The target is the UPF0147 protein Vdis_0933 from Thermoprotei.

Target sequence: MFLYLIINDCSAKRSFLVVKNMSSRQTPGLSRDETDERIKQALYYLTRVVQDMGIPRNIRRAASEAVRVLMDPNMSPGLKASTVISILDEALADPNMPLFSRVIFWQVISLLEQIKDSV

Starting nanobody sequence: AVQLQASGGGFVQPGGSLRLSCAASGFTSGIFIMGWFRQAPGKEREFVSAIRWSGGTTYYADSVKGRFTISRDNSKNTVYLQMNSLRAEDTATYYCAAMLSGVVPDLNDLLYWGQGTQVTVSS

This is the structural model for those sequences.
Amino acid sequence: MFLYLIINDCSAKRSFLVVKNMSSRQTPGLSRDETDERIKQALYYLTRVVQDMGIPRNIRRAASEAVRVLMDPNMSPGLKASTVISILDEALADPNMPLFSRVIFWQVISLLEQIKDSV
Amino acid sequence: AVQLQASGGGFVQPGGSLRLSCAASGFTSGIFIMGWFRQAPGKEREFVSAIRWSGGTTYYADSVKGRFTISRDNSKNTVYLQMNSLRAEDTATYYCAAMLSGVVPDLNDLLYWGQGTQVTVSS
């Protein structure tokens, strides 16, 4: 829905700043809100990959699969994180992966590893 | 400020070996991944190898797989690239890169580059 507009308008900073302001409280461990925010950021980055036709189809397919996992209401956040990390790590083995998409996949893994540890 | 100091480049004959190192300092959040890219004159910068700071997962470009080995020393905040069986095609400036952990508005705020070290493979 608005994720497409965010990508086209380069508004990721705006969305992130709003969520960061709301989560400025110090809390022990990873709260539910922090988990939800990380999933939203992962979705934002992965959707940018899905919609960029300059990125090879196999990389876009991996991102699309990851989006489907993150959107599944029947999966726990920990299971979402571990499943997506596995999908993206498999794609990162492709030697022809563009630099931009490689950095994006690494950032998504970095975000989701923090959820995996929080349960 | 984050600084990446790369060293170990030089001139070597085909079939020879070099060991690159890159020491990180000044980081305020944890390192997620460190690695190496290279750029030959007139070409795009290309991925060489990377290692995740936690768990040690490694990545290699096909062109270097089996010849290069990436490793890290956590006590020194240093990543190494052991380059064996070097070929003329490996001639490039090698750049160390690091990506920090974090949730940030601009992904570029997590990504840092060293100044590069020259590797020349020639008879």
């Amino acid at each position: 829905m608005f994720l497409y507009l965010i990508i086209n308008d380069c508004s990721a900073k705006r969305s992130f700043l709003v969520v960061k302001n709301m989560s400025s409280r110090q809390t022990p461990g990873l709260s539910r809100d922090e988990t939800d925010e990380r999933i939203k950021q992962a979705l934002y980055y992965l959707t940018r990959v899905v919609q960029d036709m300059g990125i090879p189809r196999n990389i876009r397919r991996a991102a699309s699969e990851a989006v489907r996992v993150l959107m599944d209401p029947n999966m726990s956040p920990g299971l979402k994180a571990s499943t997506v990390i596995s999908i993206l790590d498999e794609a990162l083995a492709d030697p022809n992966m563009p630099l931009f998409s490689r950095v994006i996949f690494w950032q998504v893994i970095s975000l989701l590893e923090q959820i995996k540890d929080s349960v | 400020a984050v600084q990446l100091q790369a060293s170990g480049g030089g001139f070597v004959q085909p079939g020879g070996s070099l060991r690159l190192s890159c020491a990180a300092s000044g980081f305020t959040s944890g390192i997620f991944i460190m690695g190496w890219f290279r750029q030959a004159p007139g070409k795009e910068r290309e991925f060489v190898s990377a290692i995740r700071w936690s768990g040690g997962t490694t990545y290699y470009a096909d062109s270097v797989k089996g010849r290069f080995t990436i490793s890290r020393d956590n006590s020194k905040n240093t990543v190494y690239l052991q380059m064996n069986s070097l070929r003329a095609e490996d001639t490039a400036t090698y750049y160390c890169a690091a990506m920090l952990s974090g949730v940030v508005p601009d992904l570029n705020d997590l990504l840092y580059w060293g100044q590069g070290t020259q590797v020349t493979v020639s008879s």

All structures and binding effects described here are computed, and none is measured.

Consider first Ile33 to Trp, in the binder's CDR1. It is predicted to hurt binding greatly relative to the starting sequence, which remains the baseline. Ile33 rests against target Trp106, whereas the variant has no reliable bound model. A plausible inference is that the indole is too bulky for this space.

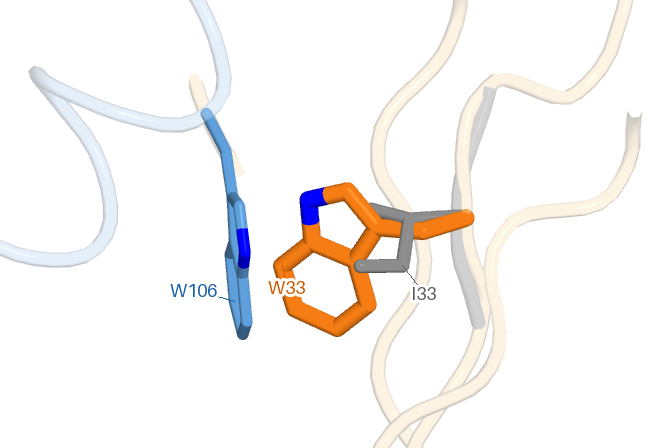
Ile33 to Trp is laid onto the baseline pose beside target Trp106, with the old side chain gray, the new one orange and the target residue blue. These views use one predicted model apiece and draw its polar contacts as dashes; the text goes by what most predictions agree on, which may be fewer bonds.

Following Ile33 to Met, Arg52 to Tyr and Gly102 to Tyr, one in each CDR, the target is expected to be bound far more weakly than by the baseline. The variant cannot be placed with confidence. Tyrosine lacks the charge for Arg52's salt bridges to target Asp89 and Glu113, but disturbed packing at Ile33, or loss of Gly102's backbone hydrogen bond to target Gln107, could also contribute.

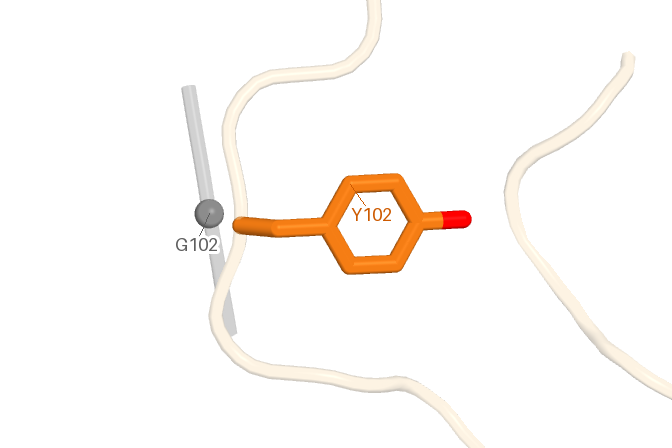
Gly102 to Tyr is laid onto the baseline pose, with no target residue near enough to draw.

Against the baseline, the design with Phe32 to Ser, Ala50 to Phe and Gly102 to Met loses on predicted affinity. In CDR1, Phe32 covers target Trp106, Ile109 and Ser110, while the small serine only grazes Ser110. The other two positions keep their partners, but the binder shifts and its Val103 leaves target Arg38 and Leu111. Reduced packing may explain the loss.

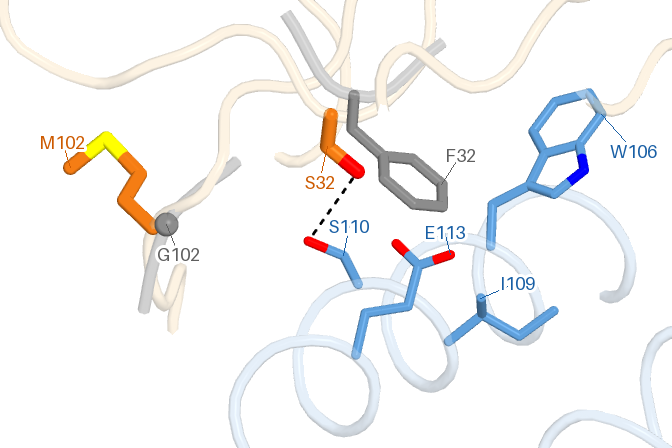
Phe32 to Ser and Gly102 to Met appear with target Trp106, Ile109, Ser110 and Glu113.

Now take Pro105 to Asn, in CDR3. It is predicted to help binding. Proline makes no lasting contact, whereas asparagine, in a shifted pose, lies against target Gln107, hydrogen-bonds to it, and bonds through its backbone to target Tyr45. A polar amide and a less constrained backbone probably suit these partners. This design becomes the baseline.

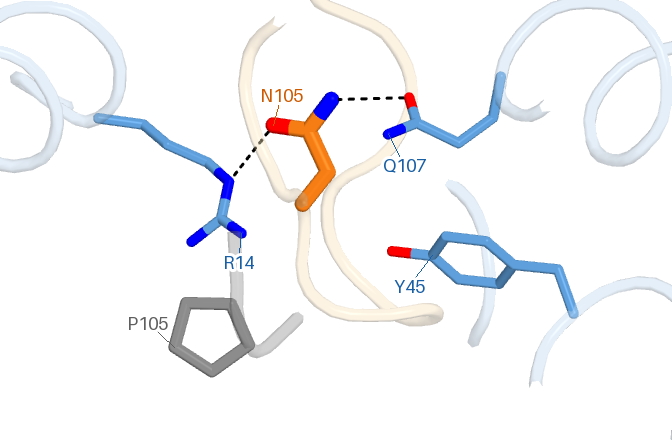
Pro105 to Asn appears with target Arg14, Tyr45 and Gln107, the old binder laid onto the new pose.

Following Val103 to Ile and Leu107 to Ile, both in CDR3, the target is expected to be bound more tightly. The pose moves again. Binder residue 103 exchanges a backbone bond to target Gln107 for packing along target Glu37, Arg38 and Gln41. Binder residue 107 keeps target Tyr45 but trades target Tyr44 and Arg48 for the more hydrophobic Phe100 and Ile104. Backbone hydrogen bonds also form from binder Gly102 to target Gln107, and from binder Val104 to target Gln41 and Tyr45. The gain may reflect this reseating of the whole loop, and both substitutions are carried forward.

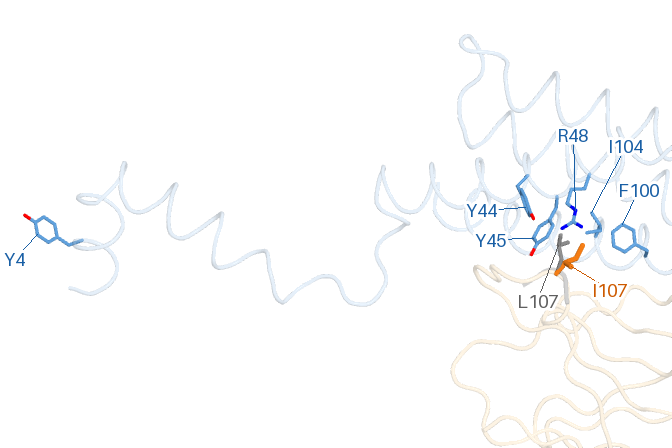
Leu107 to Ile appears with target Tyr44, Tyr45, Arg48, Phe100 and Ile104.

Against this baseline, the design with Phe32 to Gln, Gly102 to Val and Val104 to Leu loses heavily on predicted affinity. Gln32 offers a hydrogen bond to target Ser110 in place of aromatic packing. As the pose shifts, binder residues 102 and 104 lose their backbone bonds and Ile103 leaves its target helix. New contact between binder Trp113 and target Leu99 apparently cannot compensate.

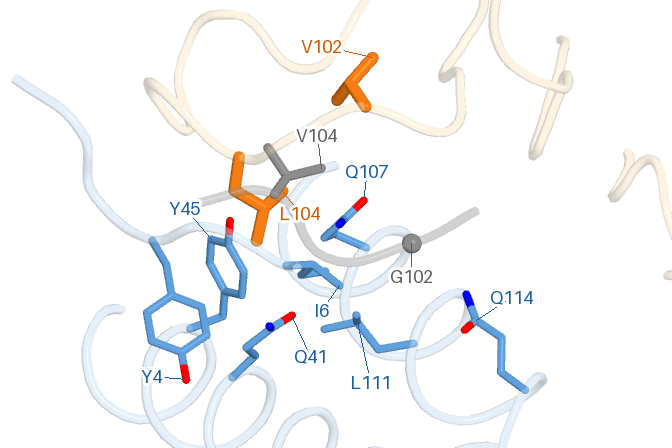
Val104 to Leu and Gly102 to Val appear with target Gln41, Tyr45, Gln107, Leu111 and Gln114.

Consider Ile33 to Val with Asn105 to Trp. The pair leaves predicted binding about the same and is not adopted. Valine preserves the contact with target Trp106. Asn105 only skims target Gln41 and Tyr45 in the current baseline, while tryptophan spreads over target Lys40, Gln41 and Tyr44 and makes a backbone bond to Tyr45. Added contact does not guarantee a predicted gain.

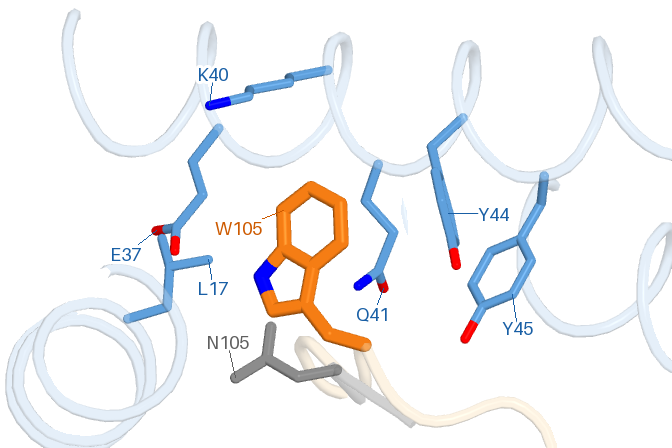
Asn105 to Trp appears with target Lys40, Gln41, Tyr44 and Tyr45, the old binder laid onto the new pose.

Following Met99 to Leu, in CDR3, the target is expected to be bound about as well as by the baseline. Methionine touches target Val103, Trp106 and Gln107, and leucine retains the latter two. A similarly sized hydrophobic side chain seems sufficient, though Met99 stays.

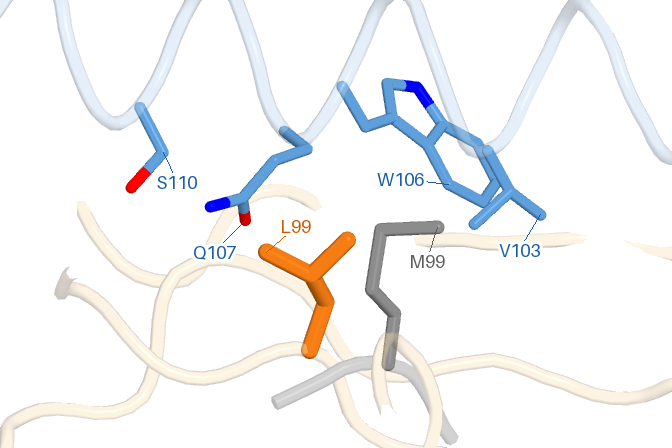
Met99 to Leu appears with target Val103, Trp106, Gln107 and Ser110.

Against the baseline, the design with Gly30 to Ser, Ile33 to Val and Asn105 to Trp wins on predicted affinity. Val33 and Trp105 make the same contacts as when that pair tied, so the difference lies with Ser30 in CDR1, at least in this combination. Neither glycine nor serine holds a target contact there, leaving the gain unexplained. All three substitutions enter the baseline.

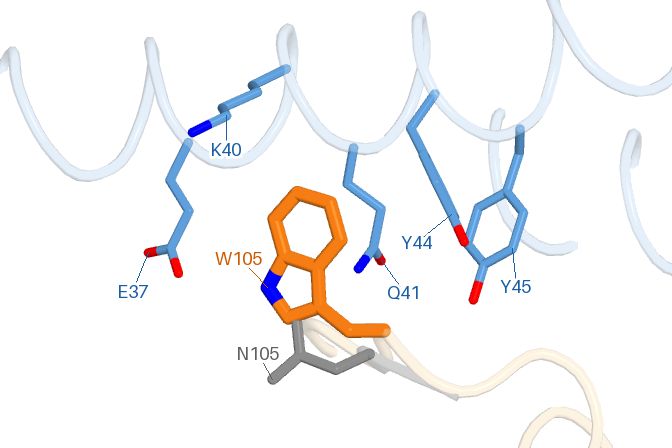
Asn105 to Trp appears with target Glu37, Lys40, Gln41, Tyr44 and Tyr45.

Now take Ile103 to Thr with Val104 to Ile. Together they are predicted to hurt binding. The smaller, more polar threonine keeps target Gln41 but gives up Glu37 and Arg38. Binder residue 104 retains its backbone bonds, while neighbouring Trp105 loses its bond to target Tyr45. Either substitution could be responsible.

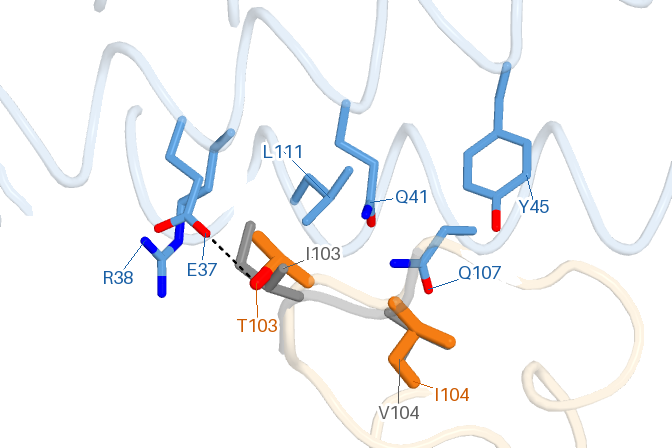
Ile103 to Thr and Val104 to Ile appear with target Glu37, Arg38, Gln41 and Tyr45.

Following Tyr59 to Asp and Gly102 to Ala, the target is expected to be bound far more weakly. In CDR2, Tyr59 lies against target Leu92 and Trp106, a hydrophobic patch that the short, charged aspartate does not engage. Binder Arg52 also loses its salt bridge to target Glu113. Ala102 keeps the backbone bond to target Gln107, but its effect cannot be separated out.

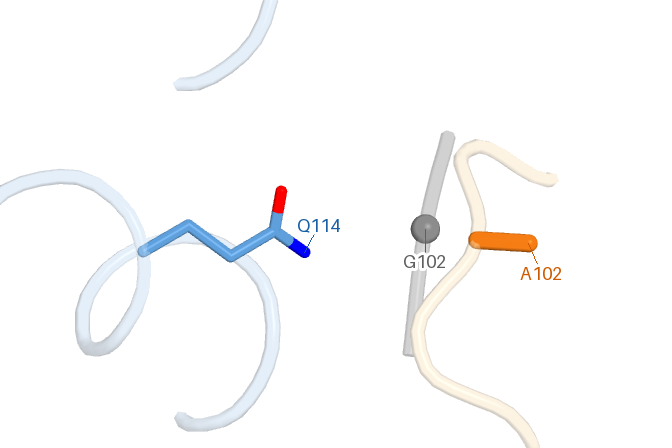
Gly102 to Ala appears with target Gln114.

Against the baseline, the Val33 to Tyr design loses by a wide margin on predicted affinity. Tyrosine still meets target Trp106, but binder Phe32 and Tyr59 lose hold of that ring, which now touches binder Phe37 and Leu111. Together with the tryptophan result, this suggests that a large aromatic at position 33 disrupts the surrounding packing.

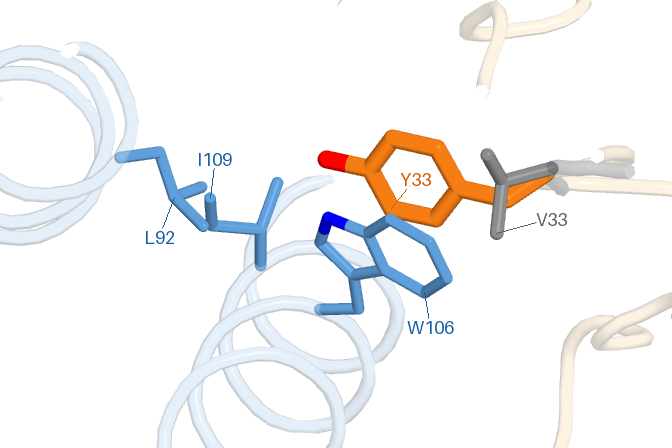
Val33 to Tyr appears with target Leu92, Trp106 and Ile109.

Consider Phe32 to Ser with Ile103 to Glu. The pair is predicted to weaken binding. Ser32 hydrogen-bonds to target Ser110 but forfeits the ring's packing. Glu103 forms a salt bridge with target Arg38 while sitting near the like charge of target Glu37, which may cancel the benefit. Elsewhere, binder Tyr59 gains a hydrogen bond to target Asp89, and binder Trp105 loses its bond to target Tyr45.

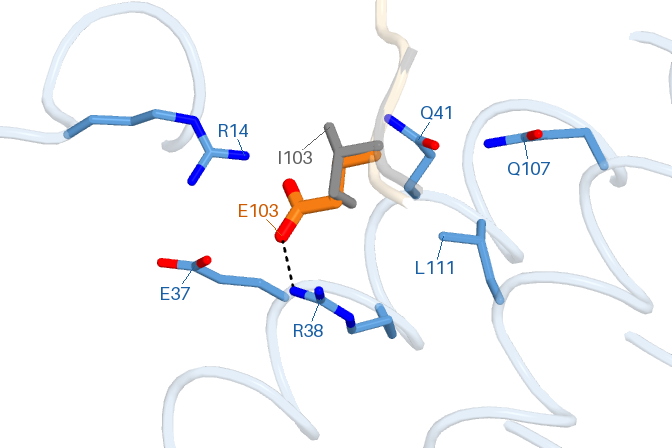
Ile103 to Glu appears with target Glu37, Arg38, Gln41, Gln107 and Leu111.

Following Phe32 to Asn, Asp106 to Val and Leu110 to Ile, the target is expected to be bound much less well. Asn32 only brushes the surface. In CDR3, Leu110 nestles against target Tyr45, Val103 and Gln107, but isoleucine finds no stable partner, and Val106 meets target Ile6 where aspartate skimmed Tyr45. The binder shifts, breaking its Gly102 backbone bond and loosening Ile103. These losses cannot be assigned to one substitution.

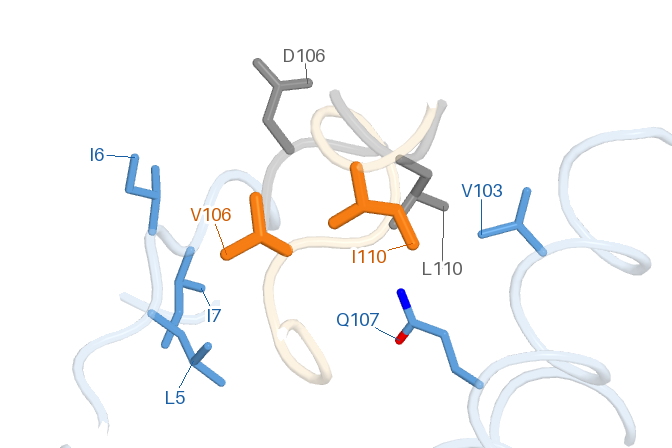
Leu110 to Ile and Asp106 to Val appear with target Ile6, Val103 and Gln107, the old binder laid onto the new pose.

Against the baseline, the design with Ala50 to Leu, Arg52 to Pro and Ile103 to Val loses heavily on predicted affinity. No dependable complex emerges, so explanations are tentative. Proline removes the charge that pairs with target Asp89 and Glu113 and may distort CDR2, leucine may crowd target Trp106, and valine offers less packing surface.

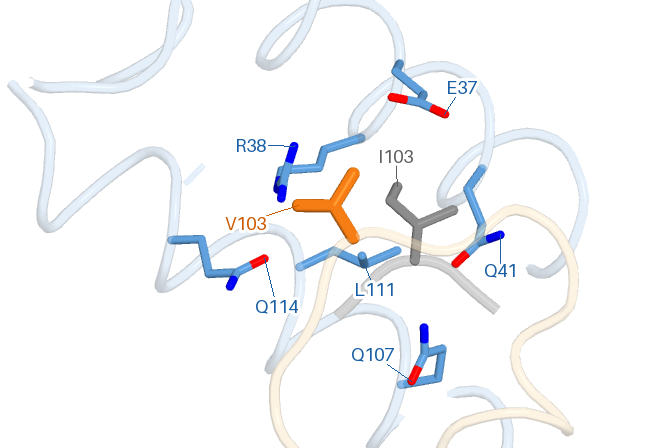
Ile103 to Val is laid onto the baseline pose near target Glu37, Arg38, Gln41 and Leu111.

Now take the binder's Leu100 to Phe, in CDR3. It makes little difference to predicted binding and is not kept. Both residues have only glancing contact with target Gln107, so the ring seems to have little to engage.

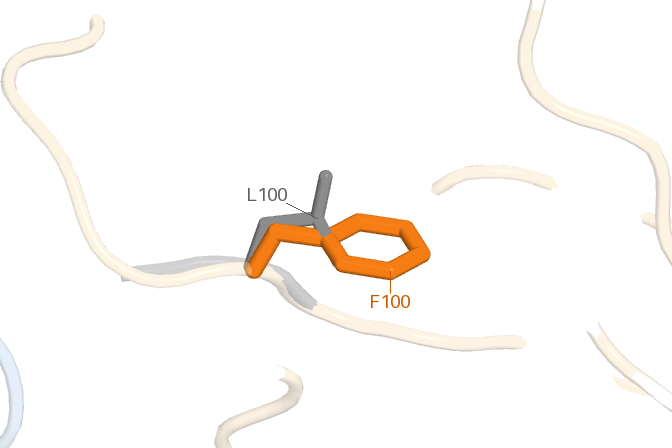
Leu100 to Phe appears with the old binder laid onto the new pose and no target residue near enough to draw.

Following Met99 to Ser, the target is expected to be bound far more weakly. Serine sustains none of methionine's contacts with target Val103, Trp106 and Gln107. Since leucine is tolerated, the position appears to need hydrophobic bulk more than methionine specifically.

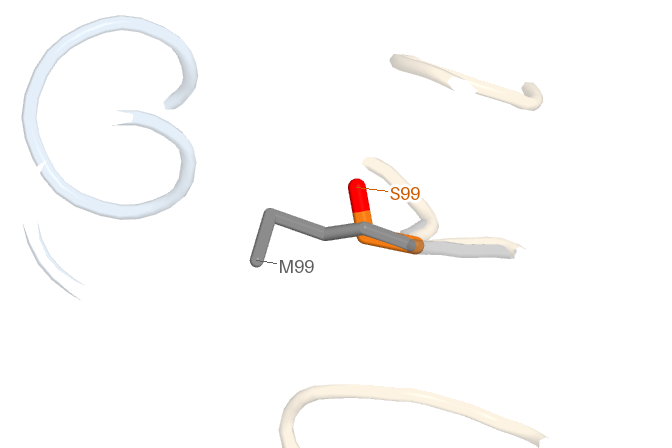
Met99 to Ser appears with the old binder laid onto the new pose and no target residue within drawing range.

Against the baseline, the design with Ile103 to Lys and Leu110 to Ser falls far behind on predicted affinity. Lysine forms a salt bridge with target Glu37, and serine hydrogen-bonds to target Gln107. However, leucine's packing disappears, the pose shifts, and binder Trp105 leaves target Lys40 and Tyr44. The new polar bonds seem a poor exchange for that packing.

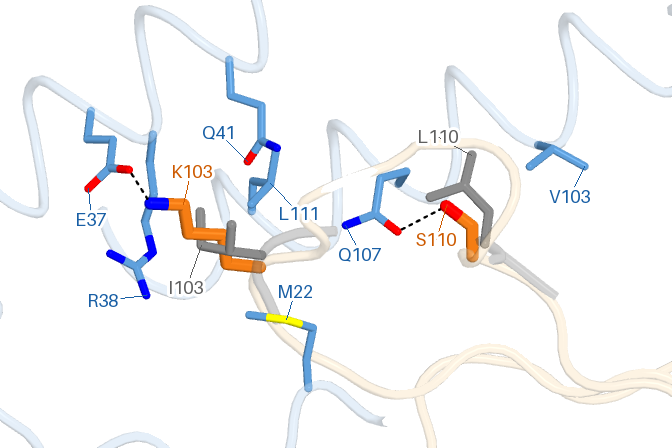
Ile103 to Lys and Leu110 to Ser appear with target Glu37, Gln41, Val103, Gln107 and Leu111, the old binder laid onto the new pose.

The best design overall is predicted to bind far better than the start. It differs by Gly30 to Ser, Ile33 to Val, Val103 to Ile, Pro105 to Trp and Leu107 to Ile.

Its sequence is: AVQLQASGGGFVQPGGSLRLSCAASGFTSSIFVMGWFRQAPGKEREFVSAIRWSGGTTYYADSVKGRFTISRDNSKNTVYLQMNSLRAEDTATYYCAAMLSGIVWDINDLLYWGQGTQVTVSS

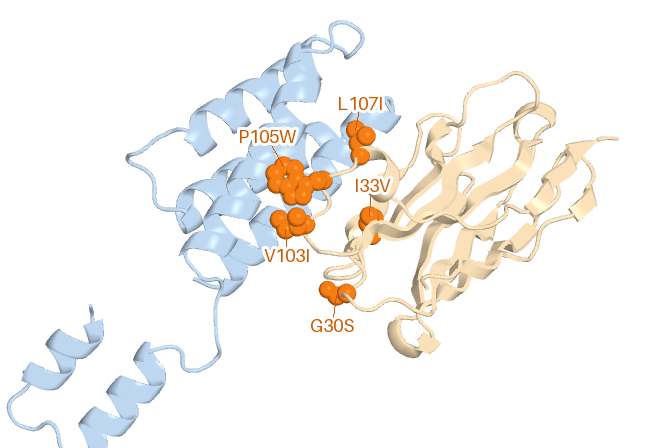
The whole complex shows the target in pale blue and the binder in pale orange, with side chains that differ from the start as orange spheres.

The predictions favor a binder that surrounds target Trp106 with nonpolar side chains: aromatics at Phe32, Phe47 and Tyr59, a compact Val or Ile at 33, Ala at 50, and Met or Leu at 99. Beside this cluster, binder Arg52 supplies a positive charge for target Asp89 and Glu113. Single substitutions support the preferences at 33 and 99, while the others rest on modelled contacts and combined substitutions.

In CDR3, the favored arrangement has aliphatic side chains at 103, 107 and 110 against the target helices. Backbone hydrogen bonds run from binder Gly102, Val104 and Trp105 to the target's Gln107, Gln41 and Tyr45. Asn also serves at 105, where it is preferred to proline, and position 100 accepts Leu or Phe.

The predictions argue against large aromatics at binder position 33 and a small polar residue at 99. Less directly, they discourage replacing Arg52 or Gly102, and trading the packing at 32, 59, 103 or 110 for polar or charged groups, even when those groups form a new hydrogen bond or salt bridge.